# How an antibody Fv fits a basic patch on an Opitutae transcriptional repressor

The surface this antibody Fv covers is a patch of helices and connecting loops, rich in arginine and lysine, on a transcriptional repressor from Opitutae. The sequence used may be just one domain of that protein. All structures and all shifts in binding described here come from computation, and none has been checked by experiment.

Target: MIAATHSNHPIATVAAATPRTSPLQEARACIRQAKMRITKPRIAIIESLLQHKGPISIERIHHDVGAAVCDLVTVYRCLAAFETLNIVRRSYSHNGTCLYELSLGRDRHYHIVCKACGETERLDYSPVEGVERMLQDRGYTQISHVIEFFGVCAACQKTSSRAHGIKTGKSKRLIVATPSH

Starting Fv: VH: EVQLVESGPALVKPTQTLTLTCSFSGFSLDVPGMGVSWIRQPPGKALEWLALIQYMDEEDYITYSSSLKTRLTISKDTSKSQVVLTMTNMDPVDTATYYCARVPPTEYDDELYFDLWGRGTLVTVSS VL: QPVLTQPPSASGTPGQRVTISCSGSSSNIGSSDVSWYQQVPGTAPKLLIYGNNQRPSGVPDRFSGSKSATSASLAISGLQSEDEADYYCAAYDEDLDESSVFGGGTKLTVL

Backbone model:
């Protein structure tokens, strides 16, 4: 019953004494601990989030889930509920697209995106620990935040000999060349 | 072989508390996902769901009809294979046949259904 | 009053096909499985269909169920006199928070 498998076992044999669980089984437990029922749309949304290595858009989640399971509005409502319960976390891409990832109430992942090459690096440091403690001391609960970092990586700095803060002349030329649209 | 039988008073006076017992055999409520529900039917009228007790994740999950939940309590006694429904402040409009029914395990909670029903017990609320 | 809407009555003659509709919303039929129950007068309800279209053992294959969007339908082909009964649909309702809700019932008369 405790074998190193994540496959579904008969409920009566797995639920009582499972020292190893699949990521899906952990997510189901987290949903139950938050006093939510295990429904097909909710599980399908969790499965979509588990398929991807990083945060994804609502539209991508709905595509993965499929219109036969639920509509886009249901995905939005479910993600809002999950965000309130810290089951998922919201973030934003460089261009401002709203993204979601599974957090299950604990794993906070911050990223820095290189403005020049687009490479993303995960940060193992929490930049908000002190601020959250201060807000808790002021009596706030259900605290959430959105933080994304953008910069120029060391490799891109070394390959660039252009003037400080200016990476590409094509951006300047496009701006100068377009009168208005 | 699987059976559910309702028992309780046939007559209750207004304002009294009704206690109904569902005695079952051929299954256990210690099975994950297994549940027992109460449904009532006033004479000549439609079925009305009242309550569910369901064993899930090593706990009992209980739900009540949203309109009646302040008056209802459902509990189980696993050692006696019984589920008990208590309904307070009875009124003549509560006159109905009361059924208990089994909810078998399903993979998702939104798949629930009532696969076996007791024969029902008529409760009349009258002075 | 019932969350799910059924026609109050339906009728047919032996051998005909009859359908009974059940209308709901996105909070119940639109996201949840539908079950159907047959109640012969003076008896307890009996499960007829679960999982939208699944028949339990012992239910004739002339009974079938279907669901589309927020509506469900029970079809009875080859209508027989013993099919004269009340028919109820039911589904989970997410907005009522884990409640099970029934339709108002349809009285089927076999002419």
């Amino acid at each position: 019953m405790i074998a190193a498998t994540h496959s579904n076992h008969p409920i009566a044999t797995v639920a009582a004494a499972t020292p190893r669980t699949s990521p899906l089984q952990e997510a189901r437990a987290c949903i139950r601990q938050a006093k939510m029922r295990i429904t097909k749309p909710r599980i399908a949304i969790i499965e979509s989030l588990l398929q991807h290595k990083g945060p994804i858009s609502i539209e991508r989640i709905h595509h993965d889930v499929g219109a036969a399971v639920c509509d886009l509005v249901t995905v939005y409502r479910c993600l809002a509920a999950f965000e309130t319960l810290n089951i998922v976390r919201r973030s934003y891409s460089h261009n401002g697209t709203c993204l979601y990832e599974l957090s299950l109430g604990r794993d906070r992942h911050y990223h820095i995106v290189c403005k020049a090459c687009g490479e993303t690096e995960r940060l193992d440091y929490s930049p908000v620990e002190g601020v959250e403690r201060m807000l808790q001391d002021r009596g706030y609960t259900q605290i959430s935040h959105v933080i994304e970092f953008f910069g120029v990586c060391a490799a891109c700095q070394k390959t660039s000999s252009r003037a400080h803060g200016i990476k590409t002349g094509k951006s300047k030329r496009l701006i100068v060349a377009t009168p208005s649209h | 072989e699987v059976q559910l039988v309702e028992s309780g008073p046939a007559l209750v006076k207004p304002t009294q508390t009704l206690t109904l017992t569902c005695s079952f055999s051929g299954f256990s409520l210690d099975v994950p996902g297994m549940g027992v529900s109460w449904i009532r039917q006033p004479p000549g009228k439609a079925l009305e769901w009242l309550a569910l007790i369901q064993y899930m994740d090593e706990e009992d999950y209980i739900t009540y009809s949203s309109s009646l939940k302040t008056r209802l309590t459902i509990s189980k006694d696993t050692s006696k294979s019984q589920v008990v429904l208590t309904m307070t402040n009875m009124d003549p409009v509560d006159t109905a046949t009361y059924y208990c029914a089994r909810v078998p395990p399903t993979e998702y909670d939104d798949e629930l259904y009532f696969d076996l029903w007791g024969r029902g017990t008529l409760v009349t609320v009258s002075s | 009053q019932p969350v799910l809407t059924q026609p109050p009555s339906a009728s047919g003659t032996p051998g005909q096909r009859v359908t009974i509709s059940c209308s709901g919303s996105s909070s119940n039929i639109g996201s949840s499985d539908v079950s159907w129950y047959q109640q012969v007068p003076g008896t307890a309800p009996k499960l007829l269909i679960y999982g939208n279209n699944q028949r339990p053992s012992g239910v004739p294959d002339r009974f079938s169920g279907s669901k589309s969007a927020t509506s469900a339908s029970l079809a009875i082909s080859g209508l027989q006199s013993e099919d004269e009964a009340d028919y109820y649909c039911a589904a989970y309702d997410e907005d009522l928070d884990e409640s099970s809700v029934f339709g108002g019932g349809t009285k089927l008369t076999v002419l």

Numbering is sequential along each chain. Binder residues are marked VH or VL, and all others belong to the target. Each trial is built on the running best, initially the starting Fv, and compared with it.

## Trial 1: VH Asp57Ser and Tyr108Met

VH Asp57, in CDR-H2, forms a salt bridge with Arg32, while VH Tyr108, in CDR-H3, lies against Thr39, Lys40 and Ile43. With both replaced, predicted binding is weaker, and no reliable pose emerges. Losing the charge, the ring or both could be responsible.

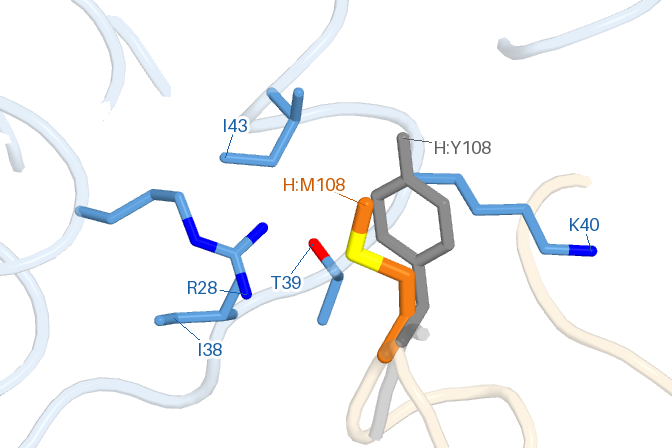
VH Tyr108Met beside target Thr39, Lys40 and Ile43, with the old side chain gray, the new one orange and target residues blue. Throughout, dashed lines are the polar contacts of just the one model drawn; the description keeps to bonds found in a majority of the models.

## Trial 2: VH Glu107Tyr and VL Asp33Glu

VH Glu107 (CDR-H3) only grazes Arg28, and VL Asp33 (CDR-L1) pairs with Lys40. The double edit ranks worse. Its placement on the target is uncertain, so contacts cannot tell us which edit is at fault.

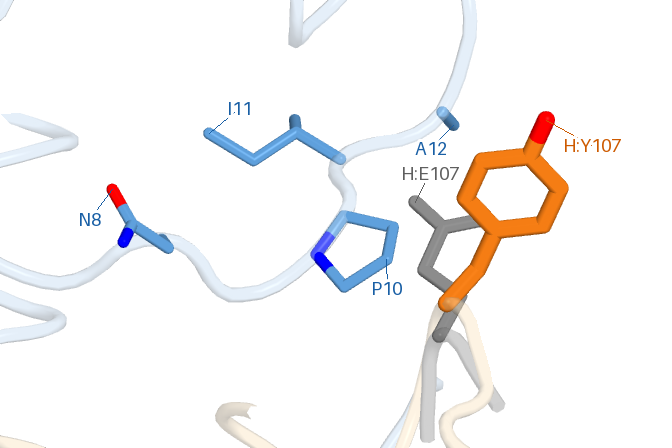
VH Glu107Tyr with target Asn8, Pro10, Ile11 and Ala12.

## Trial 3: VH Asp57Asn and Asp109Asn

Both acids form salt bridges with Arg32. VH Asp109, in CDR-H3, also pairs with Arg37, rests against Arg37 and Ile38, and hydrogen-bonds to the Ile38 backbone.

Predicted binding is essentially unchanged, and the edits are not kept. The pose shifts and these salt bridges disappear, but VH Asn109 retains the Arg37 packing and the backbone-to-backbone bond with Ile38. Similarly shaped amides can apparently stand in for the two acids.

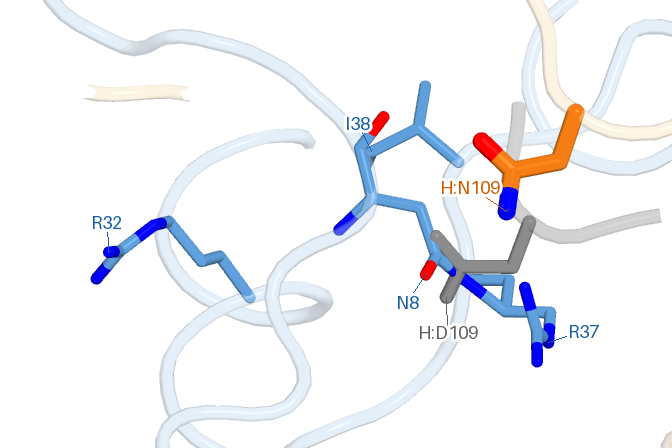
VH Asp109Asn with target Arg32, Arg37 and Ile38.

## Trial 4: VL Tyr92Trp

VL Tyr92, in CDR-L3, brushes Arg37 and Thr39. Enlarging its ring is predicted to be harmless but no help, so tyrosine stays. The tryptophan leans on Arg37 and VL Glu98 gains a salt bridge with Arg42, yet the extra contacts bring no clear benefit.

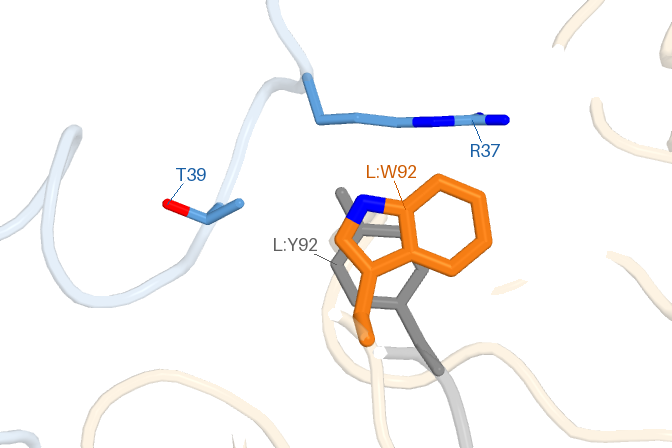
VL Tyr92Trp with target Arg37 and Thr39.

## Trial 5: VH Asp57Ile

This time the Arg32 partner in CDR-H2 is changed alone, to a branched hydrophobic residue. The modelled interaction gets weaker. The pose moves, leaving the isoleucine in faint contact with Ala12. Since asparagine is tolerated in trial 3, the position may need polarity more than charge.

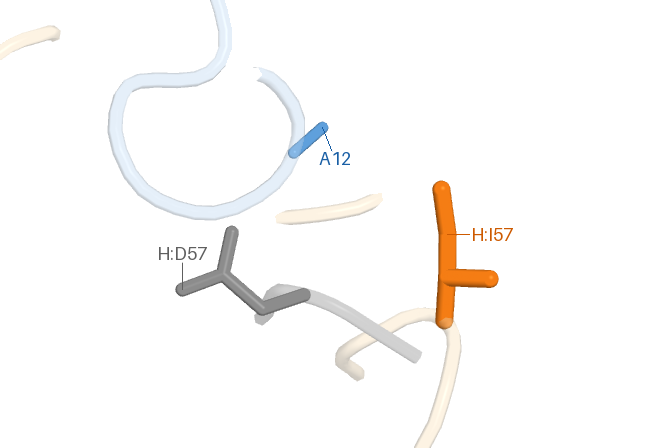
VH Asp57Ile near target Ala12, with the old binder laid onto the new pose.

## Trial 6: VL Gly30Tyr

VL Gly30, in CDR-L1, has no side chain and no consistent contact with the target. With tyrosine here, predicted binding is stronger, and this becomes the running best.

The tyrosine settles against Cys70 and Asp71 and hydrogen-bonds to the Ala67 backbone, while VL Ser31 picks up Pro41. The gain probably comes from reaching an unused target loop with a residue that can both pack and hydrogen-bond.

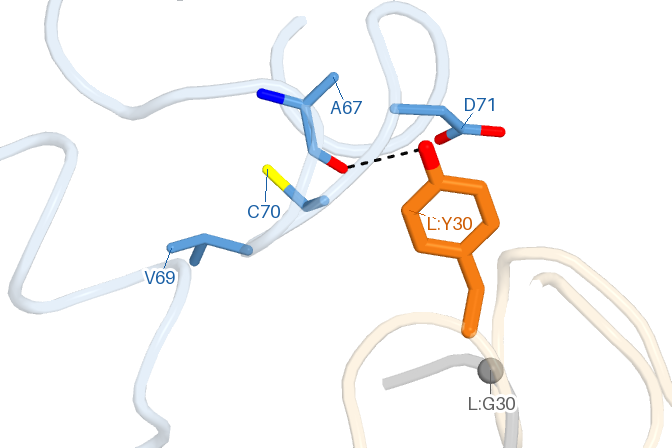
VL Gly30Tyr with target Ala67, Val69, Cys70 and Asp71.

## Trial 7: VH Tyr108Gln

The ring spanning Thr39, Lys40 and Ile43 gives way to a flexible amide. Predicted binding is reduced. Glutamine hydrogen-bonds to Arg28 and touches Ile38 and Lys40, and VH Glu111 closes in on Lys40. These contacts seem a poor exchange for the ring's coverage of Thr39 and Ile43.

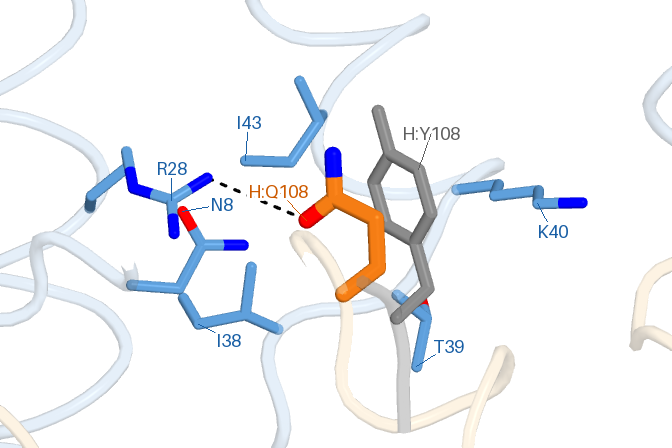
VH Tyr108Gln with target Arg28, Ile38, Thr39, Lys40 and Ile43.

## Trial 8: VH Glu111Trp

In the running best, VH Glu111 of CDR-H3 has only slight contact with Lys40. Tryptophan ranks far worse and yields no dependable pose. Its bulk may disturb the loop, or the negative charge may matter near this basic surface.

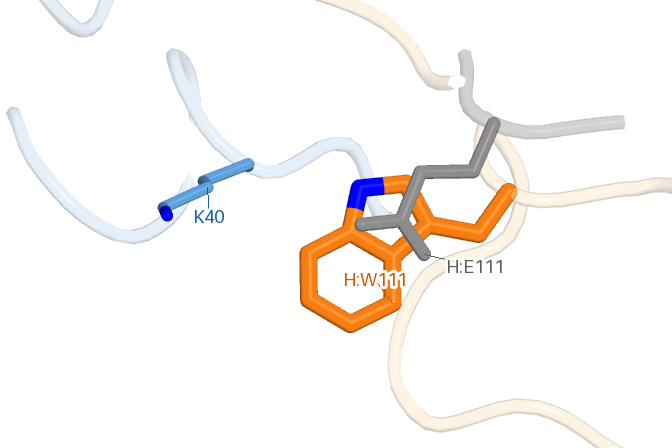
VH Glu111Trp with target Lys40.

## Trial 9: VH Tyr61Ile

VH Tyr61, in CDR-H2, rests against Arg32. The edit leaves predicted binding about the same and is not adopted. Isoleucine makes the same contact, suggesting that a nonpolar surface is enough here.

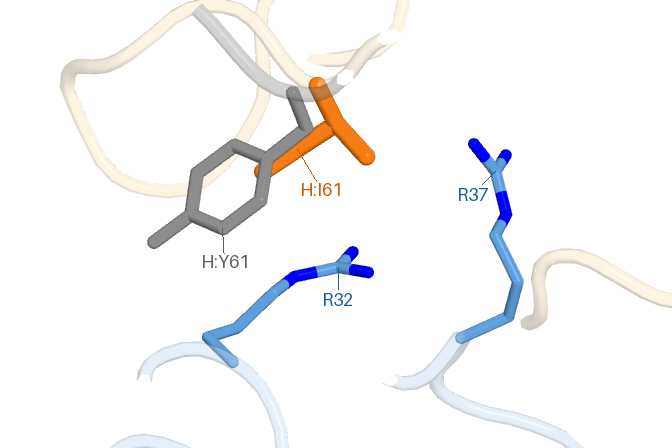
VH Tyr61Ile with target Arg32 and Arg37.

## Trial 10: VH Asp109Arg

This edit reverses the charge of the residue that bridges Arg32 and Arg37 and bonds to Ile38. Predicted binding is much weaker, and the complex cannot be modelled with confidence. A neutral amide is tolerated in trial 3, but a long cation is probably repelled by the two arginines and may also crowd them.

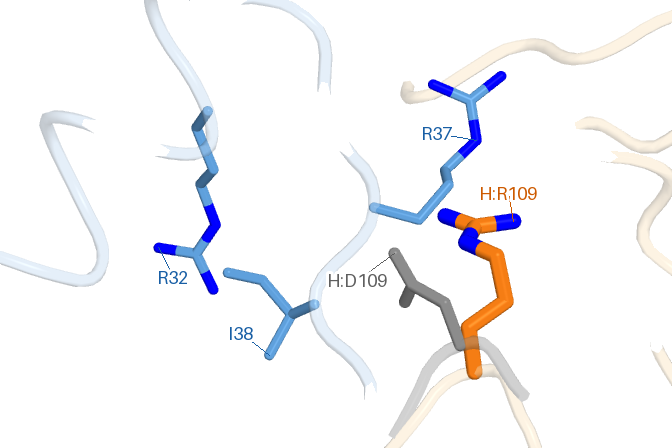
VH Asp109Arg with target Arg32, Arg37 and Ile38.

## Trial 11: VH Tyr108Ala

The side chain covering Thr39, Lys40 and Ile43 is trimmed to a methyl group, which is predicted to be harmful. Alanine reaches only Thr39. VH Glu111 gains contact with Lys40, but VH Gln54 loses its hydrogen bond to Arg37. The missing packing surface is the likely cost.

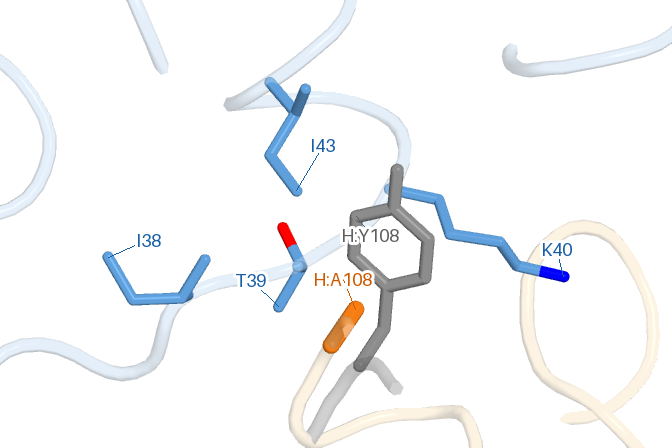
VH Tyr108Ala with target Thr39, Lys40 and Ile43.

## Trial 12: VH Asp109Glu and Asp110Asn

VH Asp109 engages Arg32, Arg37 and Ile38, while its neighbour VH Asp110 lies along Thr39 and Lys40 and hydrogen-bonds to the Lys40 backbone. Predicted binding is improved, and both edits join the running best.

Glutamate keeps all the contacts at VH 109. Asparagine keeps Thr39 and the backbone bond but no longer packs against Lys40. VL Ser26 gains a hydrogen bond to Thr74, whereas the VL Ser31 contact with Pro41 and the VL Asp33 bridge to Lys40 vanish. This mixed exchange does not clearly explain the gain, and neither edit can be credited alone.

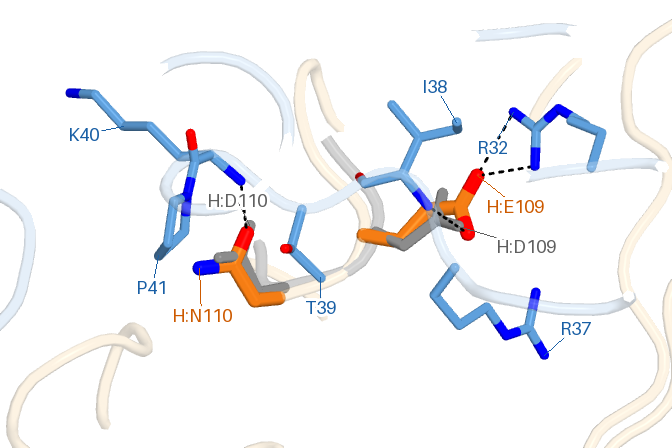
VH Asp109Glu and Asp110Asn with target Arg32, Arg37, Ile38, Thr39 and Lys40.

## Trial 13: VH Tyr108Arg

Arginine replaces the ring that sits over Thr39, Lys40 and Ile43. The modelled interaction gets much weaker, with no trustworthy pose. Positive charge beside Lys40 plausibly adds to the cost of losing the ring.

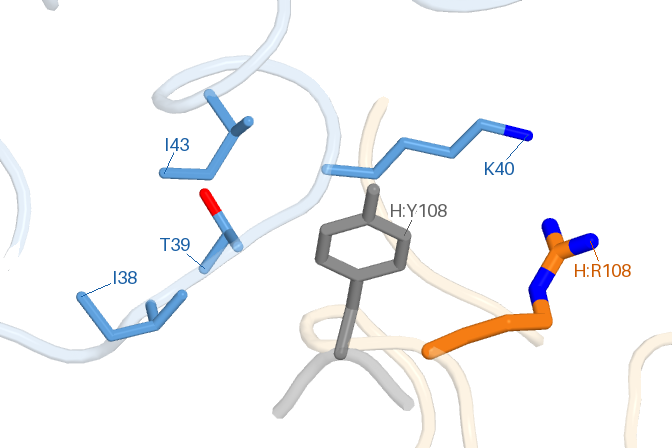
VH Tyr108Arg laid onto the earlier design's pose, with target Thr39, Lys40 and Ile43.

## Trial 14: VL Glu94Met

VL Glu94, in CDR-L3, lies against Arg42 and forms a salt bridge with it. Methionine ranks better and is carried forward.

The new side chain nestles among Thr39, Pro41, Arg42 and Thr74, and its backbone hydrogen-bonds to Arg42. A flexible nonpolar residue probably suits the carbon-rich parts of these residues better than a carboxylate, which is costly to strip of water.

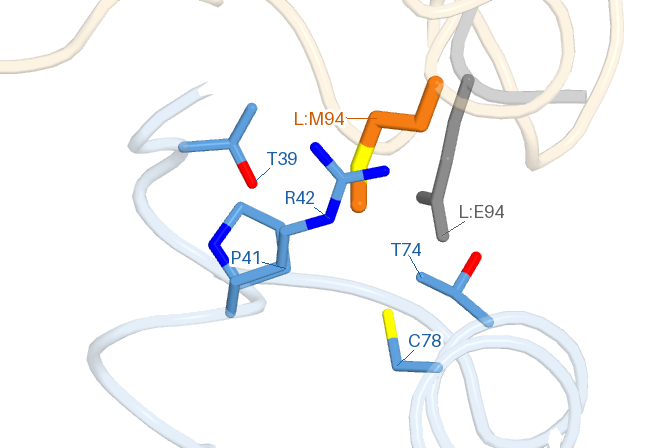
VL Glu94Met with target Thr39, Pro41, Arg42 and Thr74.

## Trial 15: VH Tyr108His

A smaller, more polar ring is placed against Thr39, Lys40 and Ile43. Predicted binding is greatly reduced, and the pose is too uncertain to interpret. Aromaticity alone appears insufficient, perhaps because histidine lacks tyrosine's reach and nonpolar area.

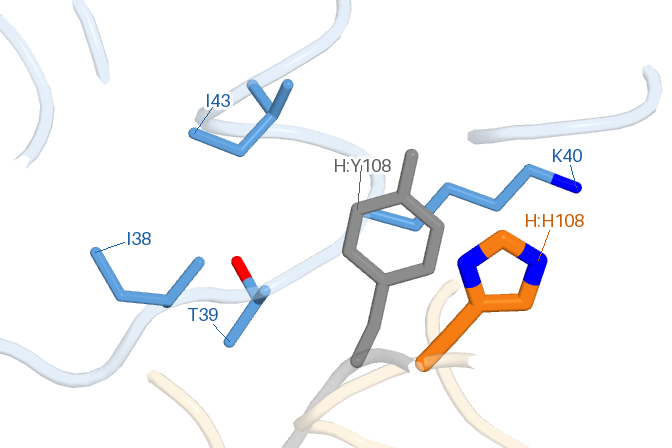
VH Tyr108His laid onto the earlier design's pose, with target Thr39, Lys40 and Ile43.

## Trial 16: VH Val36Ile

VH Val36, in CDR-H1, makes no lasting contact with the target. Predicted binding is effectively unchanged, so valine remains. Isoleucine also stays clear of the target, as expected for a conservative edit away from the interface.

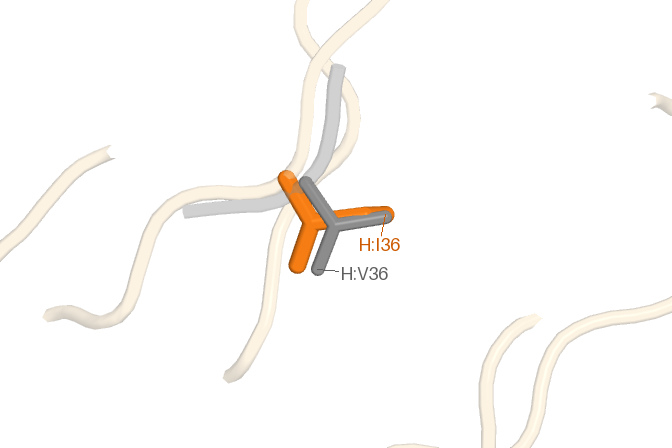
VH Val36Ile, with no target residue close enough to be drawn.

## Trial 17: VH Asn110Asp and VL Ser99Asp

VH Asn110 touches Thr39 and bonds to the Lys40 backbone, while VL Ser99, in CDR-L3, has no regular target contact. Making both acidic ranks worse, and the running best stands.

VH Asp110 regains Lys40 packing, the VL Asp33 bridge returns, and VL Tyr92 hydrogen-bonds to Arg42. VL Asp99 finds no partner. Meanwhile, VL Met94 trades Thr39 and Pro41 for Cys78. That displacement may be the cost, but either edit could cause it.

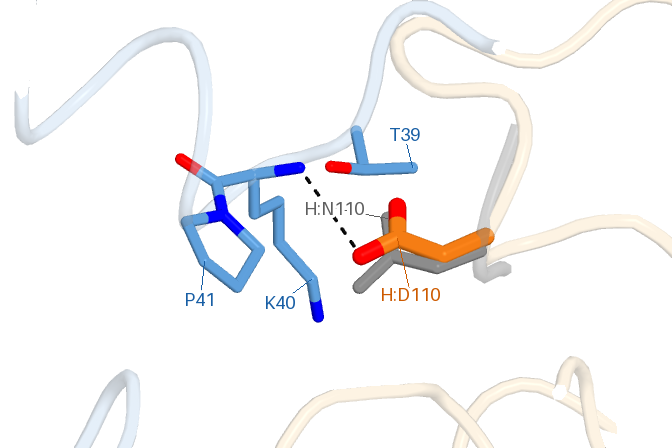
VH Asn110Asp with target Thr39, Lys40 and Pro41.

## The resulting design

The overall best carries VH Asp109Glu and Asp110Asn with VL Gly30Tyr and Glu94Met. It ranks far better than the starting Fv, and its interface is predicted with confidence.

Final Fv: VH: EVQLVESGPALVKPTQTLTLTCSFSGFSLDVPGMGVSWIRQPPGKALEWLALIQYMDEEDYITYSSSLKTRLTISKDTSKSQVVLTMTNMDPVDTATYYCARVPPTEYENELYFDLWGRGTLVTVSS VL: QPVLTQPPSASGTPGQRVTISCSGSSSNIYSSDVSWYQQVPGTAPKLLIYGNNQRPSGVPDRFSGSKSATSASLAISGLQSEDEADYYCAAYDMDLDESSVFGGGTKLTVL

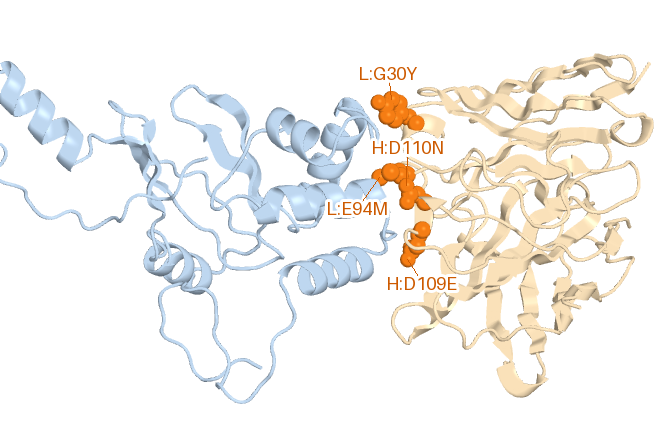
The whole final complex, with the target pale blue, the binder pale orange and side chains that differ from the start as orange spheres.

## What this target wants from a binder

The predictions favor a CDR-H3 that follows the target from Arg37 to Lys40. That means tyrosine at VH 108, glutamate at VH 109 between Arg32 and Arg37, and, paired with that glutamate, asparagine at VH 110 bonding to the Lys40 backbone.

Acidic and polar residues surround this core. VH Asp57 meets Arg28 and Arg32, VL Asp95 meets Arg77, VL Asp97 meets Arg42, and VH Gln54 and Thr63 hydrogen-bond to Arg37. The clearest single-edit gains, however, add packing: tyrosine at VL 30 against Cys70 and Asp71, and methionine at VL 94 among Thr39, Pro41, Arg42 and Thr74. VH 61 and VL 92 each tolerate the other large hydrophobic residue tried.

The models argue against replacing VH Tyr108, or placing arginine at VH 109, isoleucine at VH 57 or tryptophan at VH 111. They also discourage adding acids simply because the target is basic, since well-fitted packing can outweigh a salt bridge here.